Designing a minibinder for a Clp protease subunit

The surface this binder covers is a helix and the loop leading into it, on the proteolytic subunit of the ATP-dependent Clp protease from Dactylosporangium. Valine, alanine, leucine and tyrosine side chains lie there among acidic residues. All structures and binding outcomes described here are computed predictions, and none comes from an experiment.

Target sequence: MEHSSRFRYDRRPDDDPPVPPAQHAPWLDEQLFGRRMVFLRGVIEPEMAGRAAATLLALDAIGADPITLHLAAEEGQLAAVFTLVDALDAVQAPIHATAVGQIGGAAIGVFCAAQTRSAFAHARFRLSEPKVTSPGGTADQVVAEAGRYLRDLEDLVLRIAAATGQPRSRVEDDLSAGRVLSAEEAVEYGLISSITTR

Starting binder, 83 residues: GDDDDEDEEERYQIQLQVVIAFEKAARRRRLSEDQMKKLRKGLKGIGENPGAFEEIKEKFPDVYKDVMEDVKDDPSLRKFIEN

Structure prediction before any mutation:
């Protein structure tokens, strides 16, 4: 079942619409898998993270050649992001990540889990604190949930700092400010090592 | 009704964001574990007890001040704390 939120969020055709396709057409999924390529775009939520994690683990079971990750995720739910980060940490194959379009929020953590990182020339990196999402709960649950968010935010900060070489306090300040980096600024920041021109 | 459900979810989101703001400010101030436990106990009451924020302001004035600065541009969060 396809999520319909990618480029048309507010409307659906009135007549008996076709079932929205998966993230990719089946033949494209086969080609990507055969080439050890994973594409993630939009908002990283639990369903997307689970499918991506399963794909990564399956690719890793088949062979040790590098896996390429093309990331165009402008946001992500922290729990989903760390599910995916755990899978990225677990695979033995090297992960080569390329940023496409805008990468933002918690999705920066997924990008930072790759050993090799690059971006297309017009990619942008939005260093911003992850958005808070919750289905609701009791007063005790609110405090517990806030604590989990802050622990996860700290983990995100530490992973970005480790990947980039930036001081923790700089990463915290940049996330708080919502700083947007161009591809060239991302090189200077240590977020990527190269800009893909071809 | 349906409107009540949306209002309750929105109120929960505001409450959660406020609690996050207080915990962030407290961590920046390097409150001790005992102080953090006391703050969290007070925070559990903010949705239910009318004087909860005044109690927090009295016990943790520097944290309260930091939170009010942090949320100054968010009317919903500021109003929730001040009321």
């Amino acid at each position: 079942m396809e999520h319909s939120s990618r480029f048309r969020y507010d409307r659906r055709p009135d007549d008996d619409p076709p079932v929205p396709p998966a993230q990719h057409a089946p033949w494209l999924d086969e080609q990507l898998f055969g080439r050890r390529m994973v594409f993630l775009r939009g908002v990283i939520e639990p369903e997307m993270a689970g499918r991506a994690a399963a794909t990564l683990l399956a690719l890793d079971a088949i062979g040790a050649d590098p896996i390429t990750l093309h990331l165009a995720a402008e946001e992500g739910q922290l729990a989903a992001v760390f599910t995916l980060v755990d899978a990225l940490d677990a695979v033995q194959a090297p992960i080569h990540a390329t940023a496409v379009g805008q990468i933002g929020g918690a999705a920066i953590g997924v990008f930072c889990a790759a050993q090799t990182r690059s971006a297309f020339a017009h990619a942008r990196f939005r260093l911003s604190e992850p958005k808070v999402t919750s289905p609701g709960g009791t007063a005790d649950q609110v405090v517990a949930e806030a604590g989990r968010y802050l622990r996860d935010l700290e983990d995100l900060v530490l992973r970005i700092a480790a990947a980039t070489g930036q001081p923790r306090s700089r990463v915290e300040d940049d996330l708080s400010a919502g700083r947007v980096l161009s591809a060239e600024e991302a090189v200077e920041y240590g977020l990527i090592s190269s800009i893909t021109t071809r | 009704g349906d409107d009540d459900d949306e209002d309750e979810e929105e109120r929960y989101q505001i409450q959660l964001q406020v609690v996050i703001a207080f915990e962030k400010a407290a961590r920046r101030r390097r409150l001790s574990e005992d102080q953090m436990k006391k703050l969290r106990k007070g925070l559990k009451g903010i949705g239910e007890n009318p004087g909860a924020f005044e109690e927090i302001k009295e016990k943790f004035p520097d944290v309260y001040k930091d939170v009010m600065e942090d949320v100054k541009d968010d009317p919903s969060l500021r109003k929730f704390i001040e009321n």

The binder meets the target mainly through its helices 1 and 2. Each variant is made from the parent sequence, meaning the best design so far, and compared with it. Mutated positions always belong to the binder.

1. Problem: Would Q to N at positions 13 and 15, I to S at position 20 and L to Y at position 43 tighten or loosen the grip on the target? Solution: Loosen it greatly, the prediction says. In the parent sequence, Q13 hydrogen-bonds to the backbone of target S134, Q15 meets target V142, I20 covers target V132, A146, Y149 and L150, and L43 grazes target V143. The variant cannot be placed reliably. Losing the nonpolar I20 is a plausible cause, though no mutation is isolated.

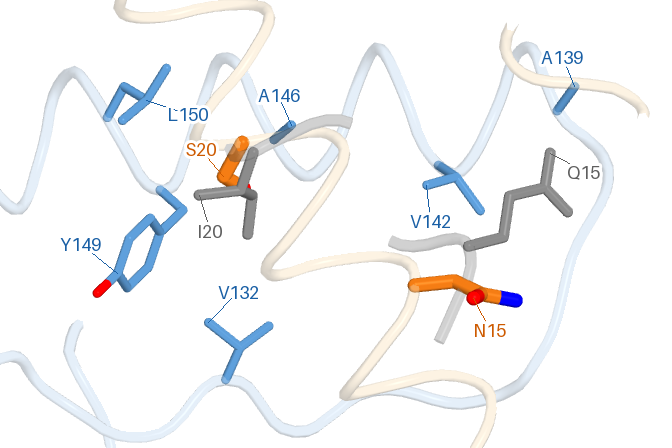
I to S at position 20 and Q to N at position 15, old side chains gray and new ones orange, with target residues including V132, V142 and Y149 in blue. In every panel, a dashed line is a polar contact in that particular model; the description keeps to bonds found in a majority of the models.

2. Problem: What would you expect from L to F at position 16? Solution: Expect weaker binding. L16, on helix 1, sits against target V132, V142, E145 and A146. Phenylalanine keeps these neighbors and adds target Y149, so the contacts alone do not explain the setback.

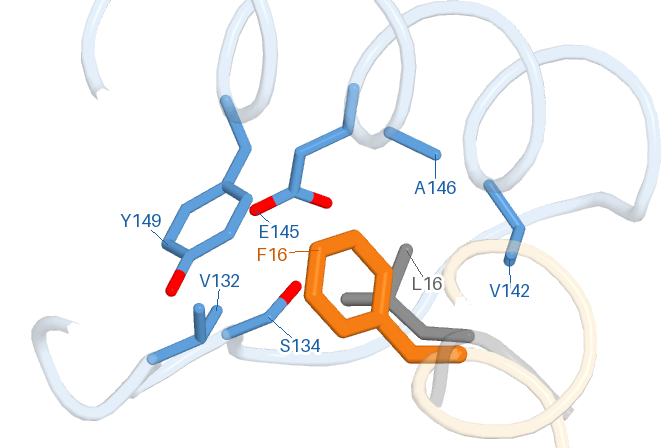
L to F at position 16, with target V132, V142, A146 and Y149.

3. Problem: E to D at position 48: keep or toss? Solution: Either, as predicted binding is about the same, and the parent sequence stays. E48, in a binder loop, only brushes target A139, and the shorter aspartate has no lasting contact. There is probably little to lose here.

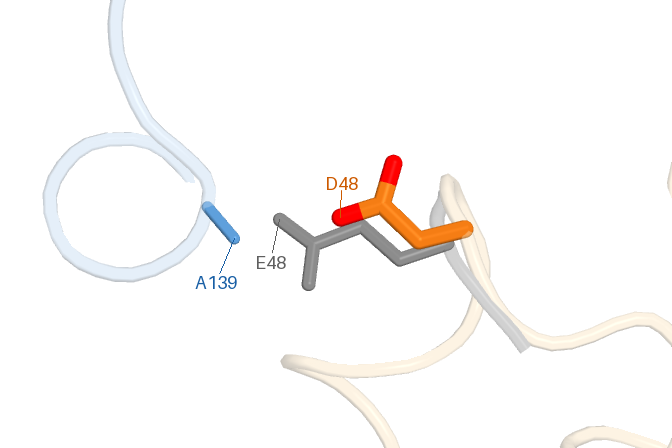
E to D at position 48, with target A139.

4. Problem: Estimate whether L to H at position 16 improves, impairs or maintains binding. Solution: It is predicted to impair it. Histidine retains target V132, V142 and E145 but trades A146 for S134. A polar ring probably suits this largely nonpolar patch less well than leucine.

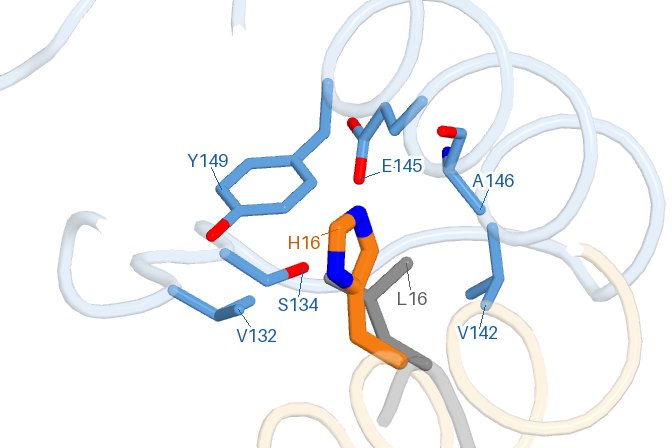
L to H at position 16, with target V132, S134, V142 and A146.

5. Problem: Would L to F at position 43 tighten or loosen the grip? Solution: Neither, by prediction. On helix 2, phenylalanine rests against target V143, which leucine hardly reaches. Binder V19 and K44 lose their contact with that same valine, so gain and loss may cancel.

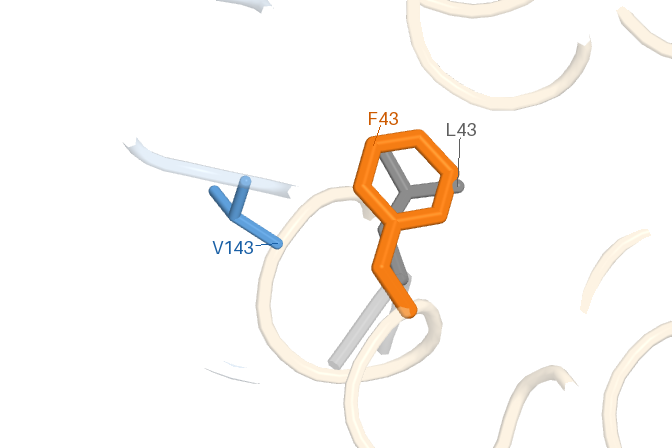
L to F at position 43, with target V143.

6. Problem: What would you expect from L to N at position 16? Solution: Expect much weaker binding. No dependable structure of the complex emerges. Asparagine is close to leucine in size, which suggests that the trouble is a polar amide where leucine meets target V132, V142 and A146.

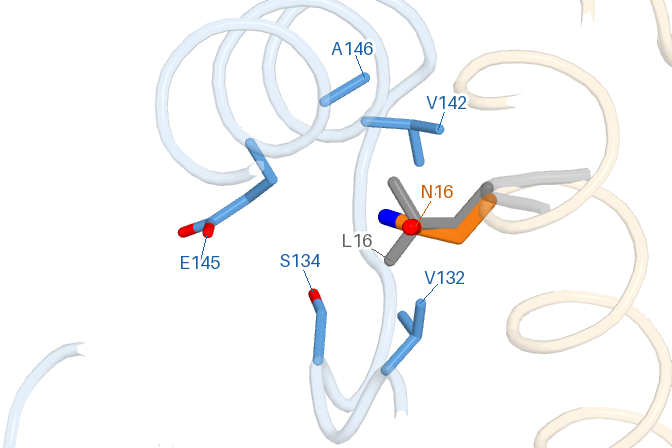
L to N at position 16, with target V132, V142, E145 and A146.

7. Problem: Y to N at position 12, I to T at position 20 and K to M at position 24: keep or toss? Solution: Toss; predicted binding worsens sharply. The variant's placement is uncertain. In the parent sequence, Y12 hydrogen-bonds to target E145, I20 lies on the nonpolar patch around target Y149, and K24 forms a salt bridge with target E129. Methionine cannot make that bridge and the other replacements are smaller and polar, so any of them could contribute.

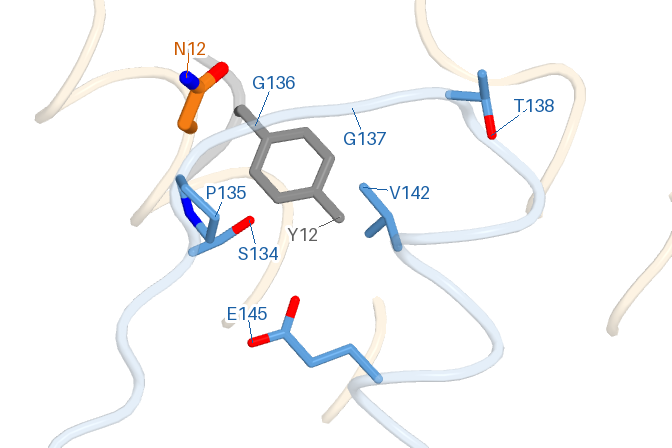
Y to N at position 12, with target S134, G136, V142 and E145.

8. Problem: Estimate the effect on binding of Y to L at position 12, R to M at position 27 and L to M at position 43. Solution: They impair computed binding. Y12 lies along target S134, G136, G137 and V142 and bonds to E145, whereas leucine keeps only G136. Position 27 slips from packing against target L150 to grazing it, position 43 still skims target V143, and binder V19 loses target V142. The thinner packing may explain the result.

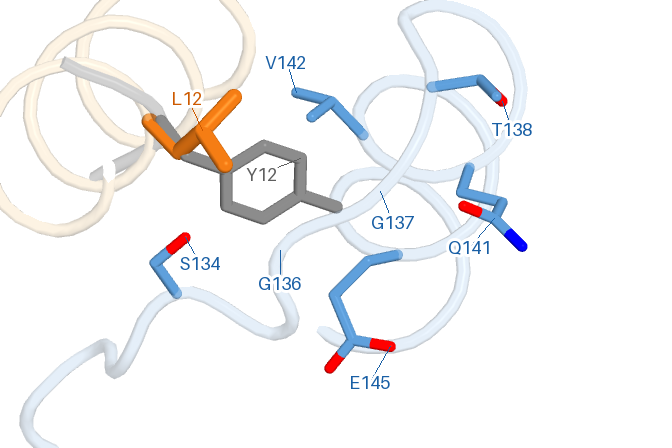
Y to L at position 12, with target S134, G136, G137 and V142.

9. Problem: Would Y to K at position 12 tighten or loosen the grip? Solution: Loosen it, as modelled. Lysine only brushes target S134, P135 and G137, and the hydrogen bond to target E145 disappears. Binder L16 gains target P135 and binder Q17 gains target V132, apparently too little to replace the tyrosine in this parent sequence.

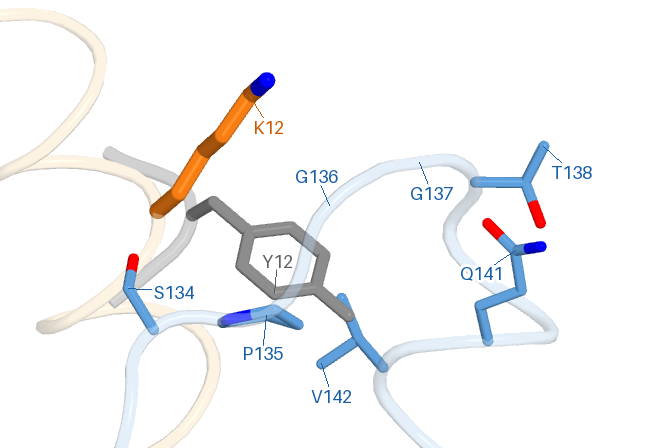
Y to K at position 12, with target S134, P135 and G137.

10. Problem: What would you expect from E to R at position 48? Solution: Expect roughly unchanged binding. Like glutamate, arginine grazes target A139, and it also just reaches target D140. Opposite charges might attract, but no salt bridge appears, which again suggests a peripheral position.

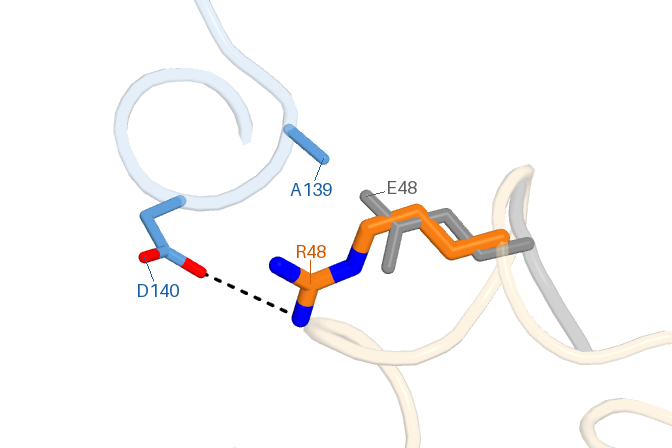
E to R at position 48, with target A139 and D140.

11. Problem: E to L at position 23: keep or toss? Solution: Keep; predicted binding improves. On helix 1, glutamate leans on target L150, while leucine reaches both L150 and A146. A hydrocarbon side chain probably matches these nonpolar neighbors better than a carboxylate, which is costly to shield from water. This variant becomes the parent sequence.

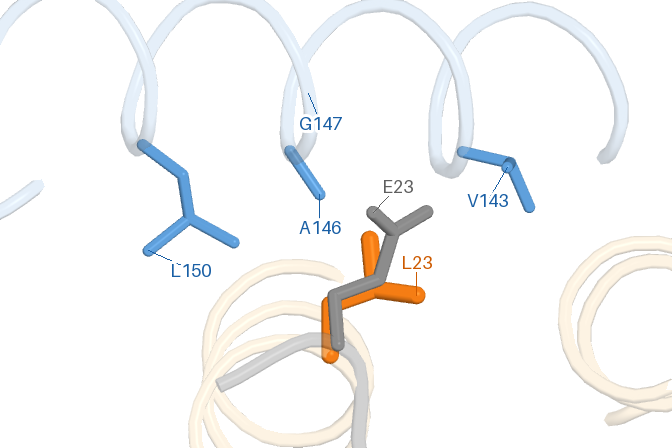
E to L at position 23, with target A146 and L150.

12. Problem: Estimate the effect on binding of E to D at position 9, Y to D at position 12, L to P at position 23 and R to S at position 27. Solution: They are predicted to impair it severely. In the parent sequence, E9 meets target P135, Y12 lies along the same loop, and L23 and R27 share target L150. The variant has no trustworthy bound arrangement. Proline may disrupt helix 1, but its effect cannot be separated from the others.

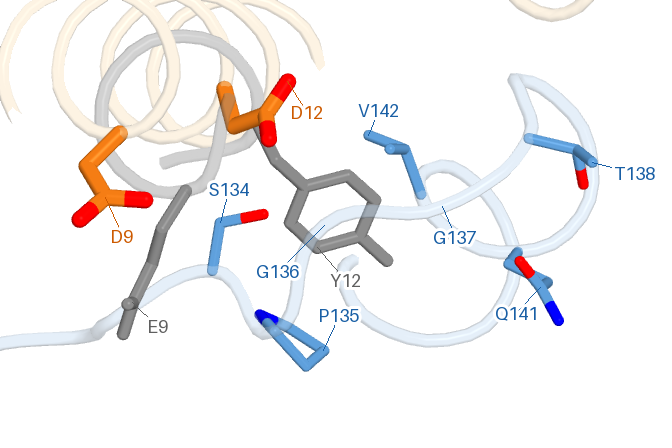
Y to D at position 12 and E to D at position 9, with target S134, P135, G136 and V142.

13. Problem: Would R to K at position 40 tighten or loosen the grip? Solution: Neither, according to the prediction. Both side chains reach from helix 2 to target V143. Each has a positive tip on a long nonpolar stem, so they plausibly do the same job.

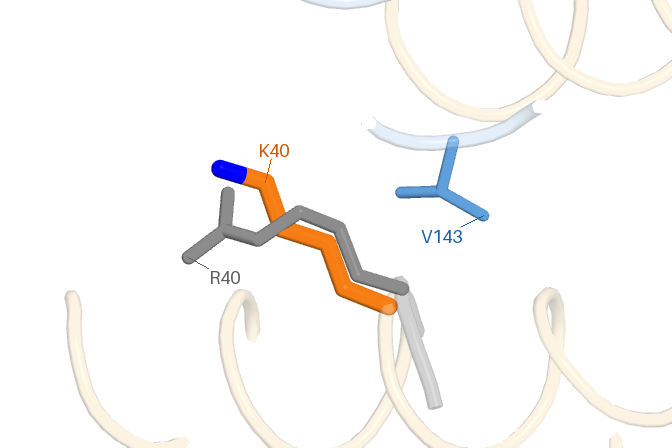
R to K at position 40, with target V143.

14. Problem: What would you expect from L to F at position 16, V to I at position 19 and K to R at position 24? Solution: Expect stronger binding; all three enter the parent sequence. F16 keeps leucine's partners and adds target loop residues T133, S134 and P135. I19 holds target V143 but gives up V142 and A146, and R24 preserves the contacts with target E129 and L150. Elsewhere, binder R27 gains a salt bridge to target E154 and binder K44 reaches target A139, while binder E9 and Y12 lose packing against the loop. Phenylalanine alone fares worse in variant 2, so its value seems to depend on its neighbors, perhaps I19 or the inherited L23.

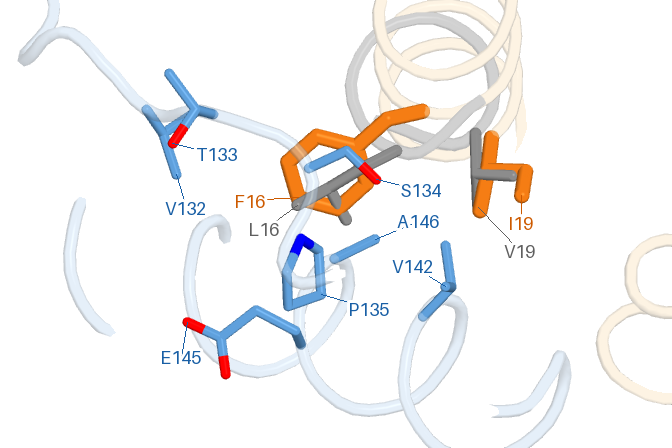
L to F at position 16 and V to I at position 19, with target V132, T133, S134, P135 and V142.

15. Problem: Y to D at position 12, R to K at position 40, L to I at position 43 and E to L at position 82: keep or toss? Solution: Keep; computed binding improves, and all four are carried forward. Before and after, position 12 grazes target S134, position 40 rests on target V143, position 43 skims that valine, and position 82, on helix 5, has no stable target contact. These contacts do not account for the gain. Y12 has already lost most of its interface role, which may be why it can now be replaced.

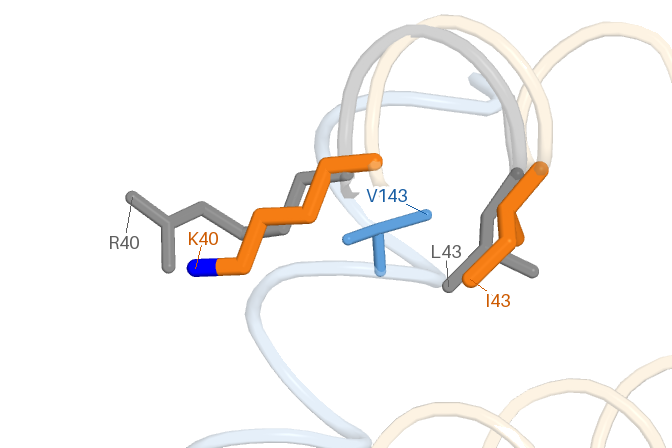
R to K at position 40 and L to I at position 43, with target V143.

16. Problem: Estimate the effect on binding of D to N at position 12, Q to E at position 13, F to D at position 16 and R to E at position 27. Solution: They greatly impair predicted binding, so the parent sequence stands. The variant cannot be positioned with confidence. Beforehand, D12 is marginal, Q13 hydrogen-bonds to the backbone of target V132 and S134, F16 spans the target's loop and helix, and R27 pairs with target E154. The new acids would remove a hydrogen-bond donor, put charge on a nonpolar patch and oppose target E154, and any of these could matter.

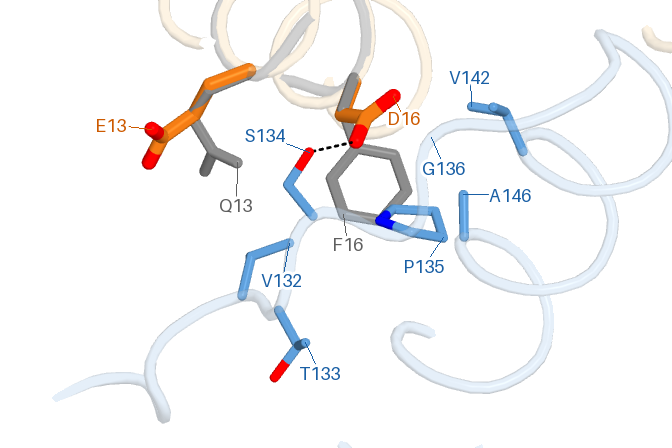
F to D at position 16 and Q to E at position 13, with target V132, T133, S134 and V142.

The best design overall is variant 15, predicted to bind far better than the start. It combines the mutations of variants 11, 14 and 15, and its interface is modelled with confidence.

Final binder: GDDDDEDEEERDQIQFQVIIAFLRAARRRRLSEDQMKKLKKGIKGIGENPGAFEEIKEKFPDVYKDVMEDVKDDPSLRKFILN

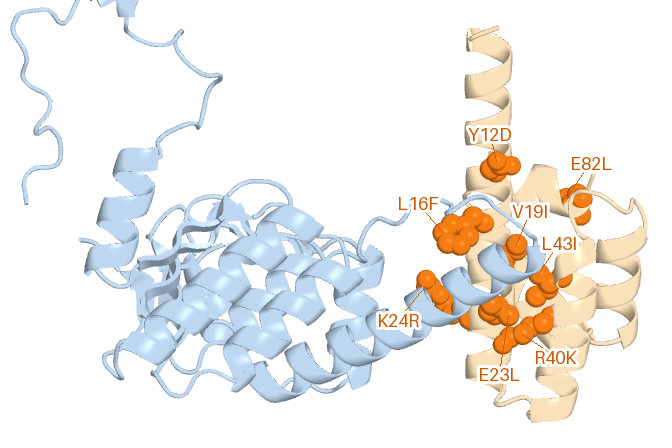
The whole final complex, with the target pale blue, the binder pale orange and side chains that differ from the start as orange spheres.

What does this target want from a binder? The predictions favor a nonpolar face on helix 1. F16 sits between target V132 and V142, I19 on target V143, I20 on target A146, Y149 and L150, and L23 on target A146. Leucine at position 23 is the only gain shown by a lone mutation, while phenylalanine at position 16 succeeds only in combination.

Around that face, the favored design offers polar partners: Q13 for the target's loop backbone, and positive R24, R27 and K44 for target E129, E154 and D140, respectively. Position 40 accepts arginine or lysine against target V143, and positions 43 and 48 tolerate the single mutations tried.

The predictions argue against polar side chains at position 16, and against replacing Y12 while it still lies along the target loop. Small polar residues at position 20, proline within helix 1 and acids at positions 13 and 27 also look best avoided, although that evidence comes only from combined mutations.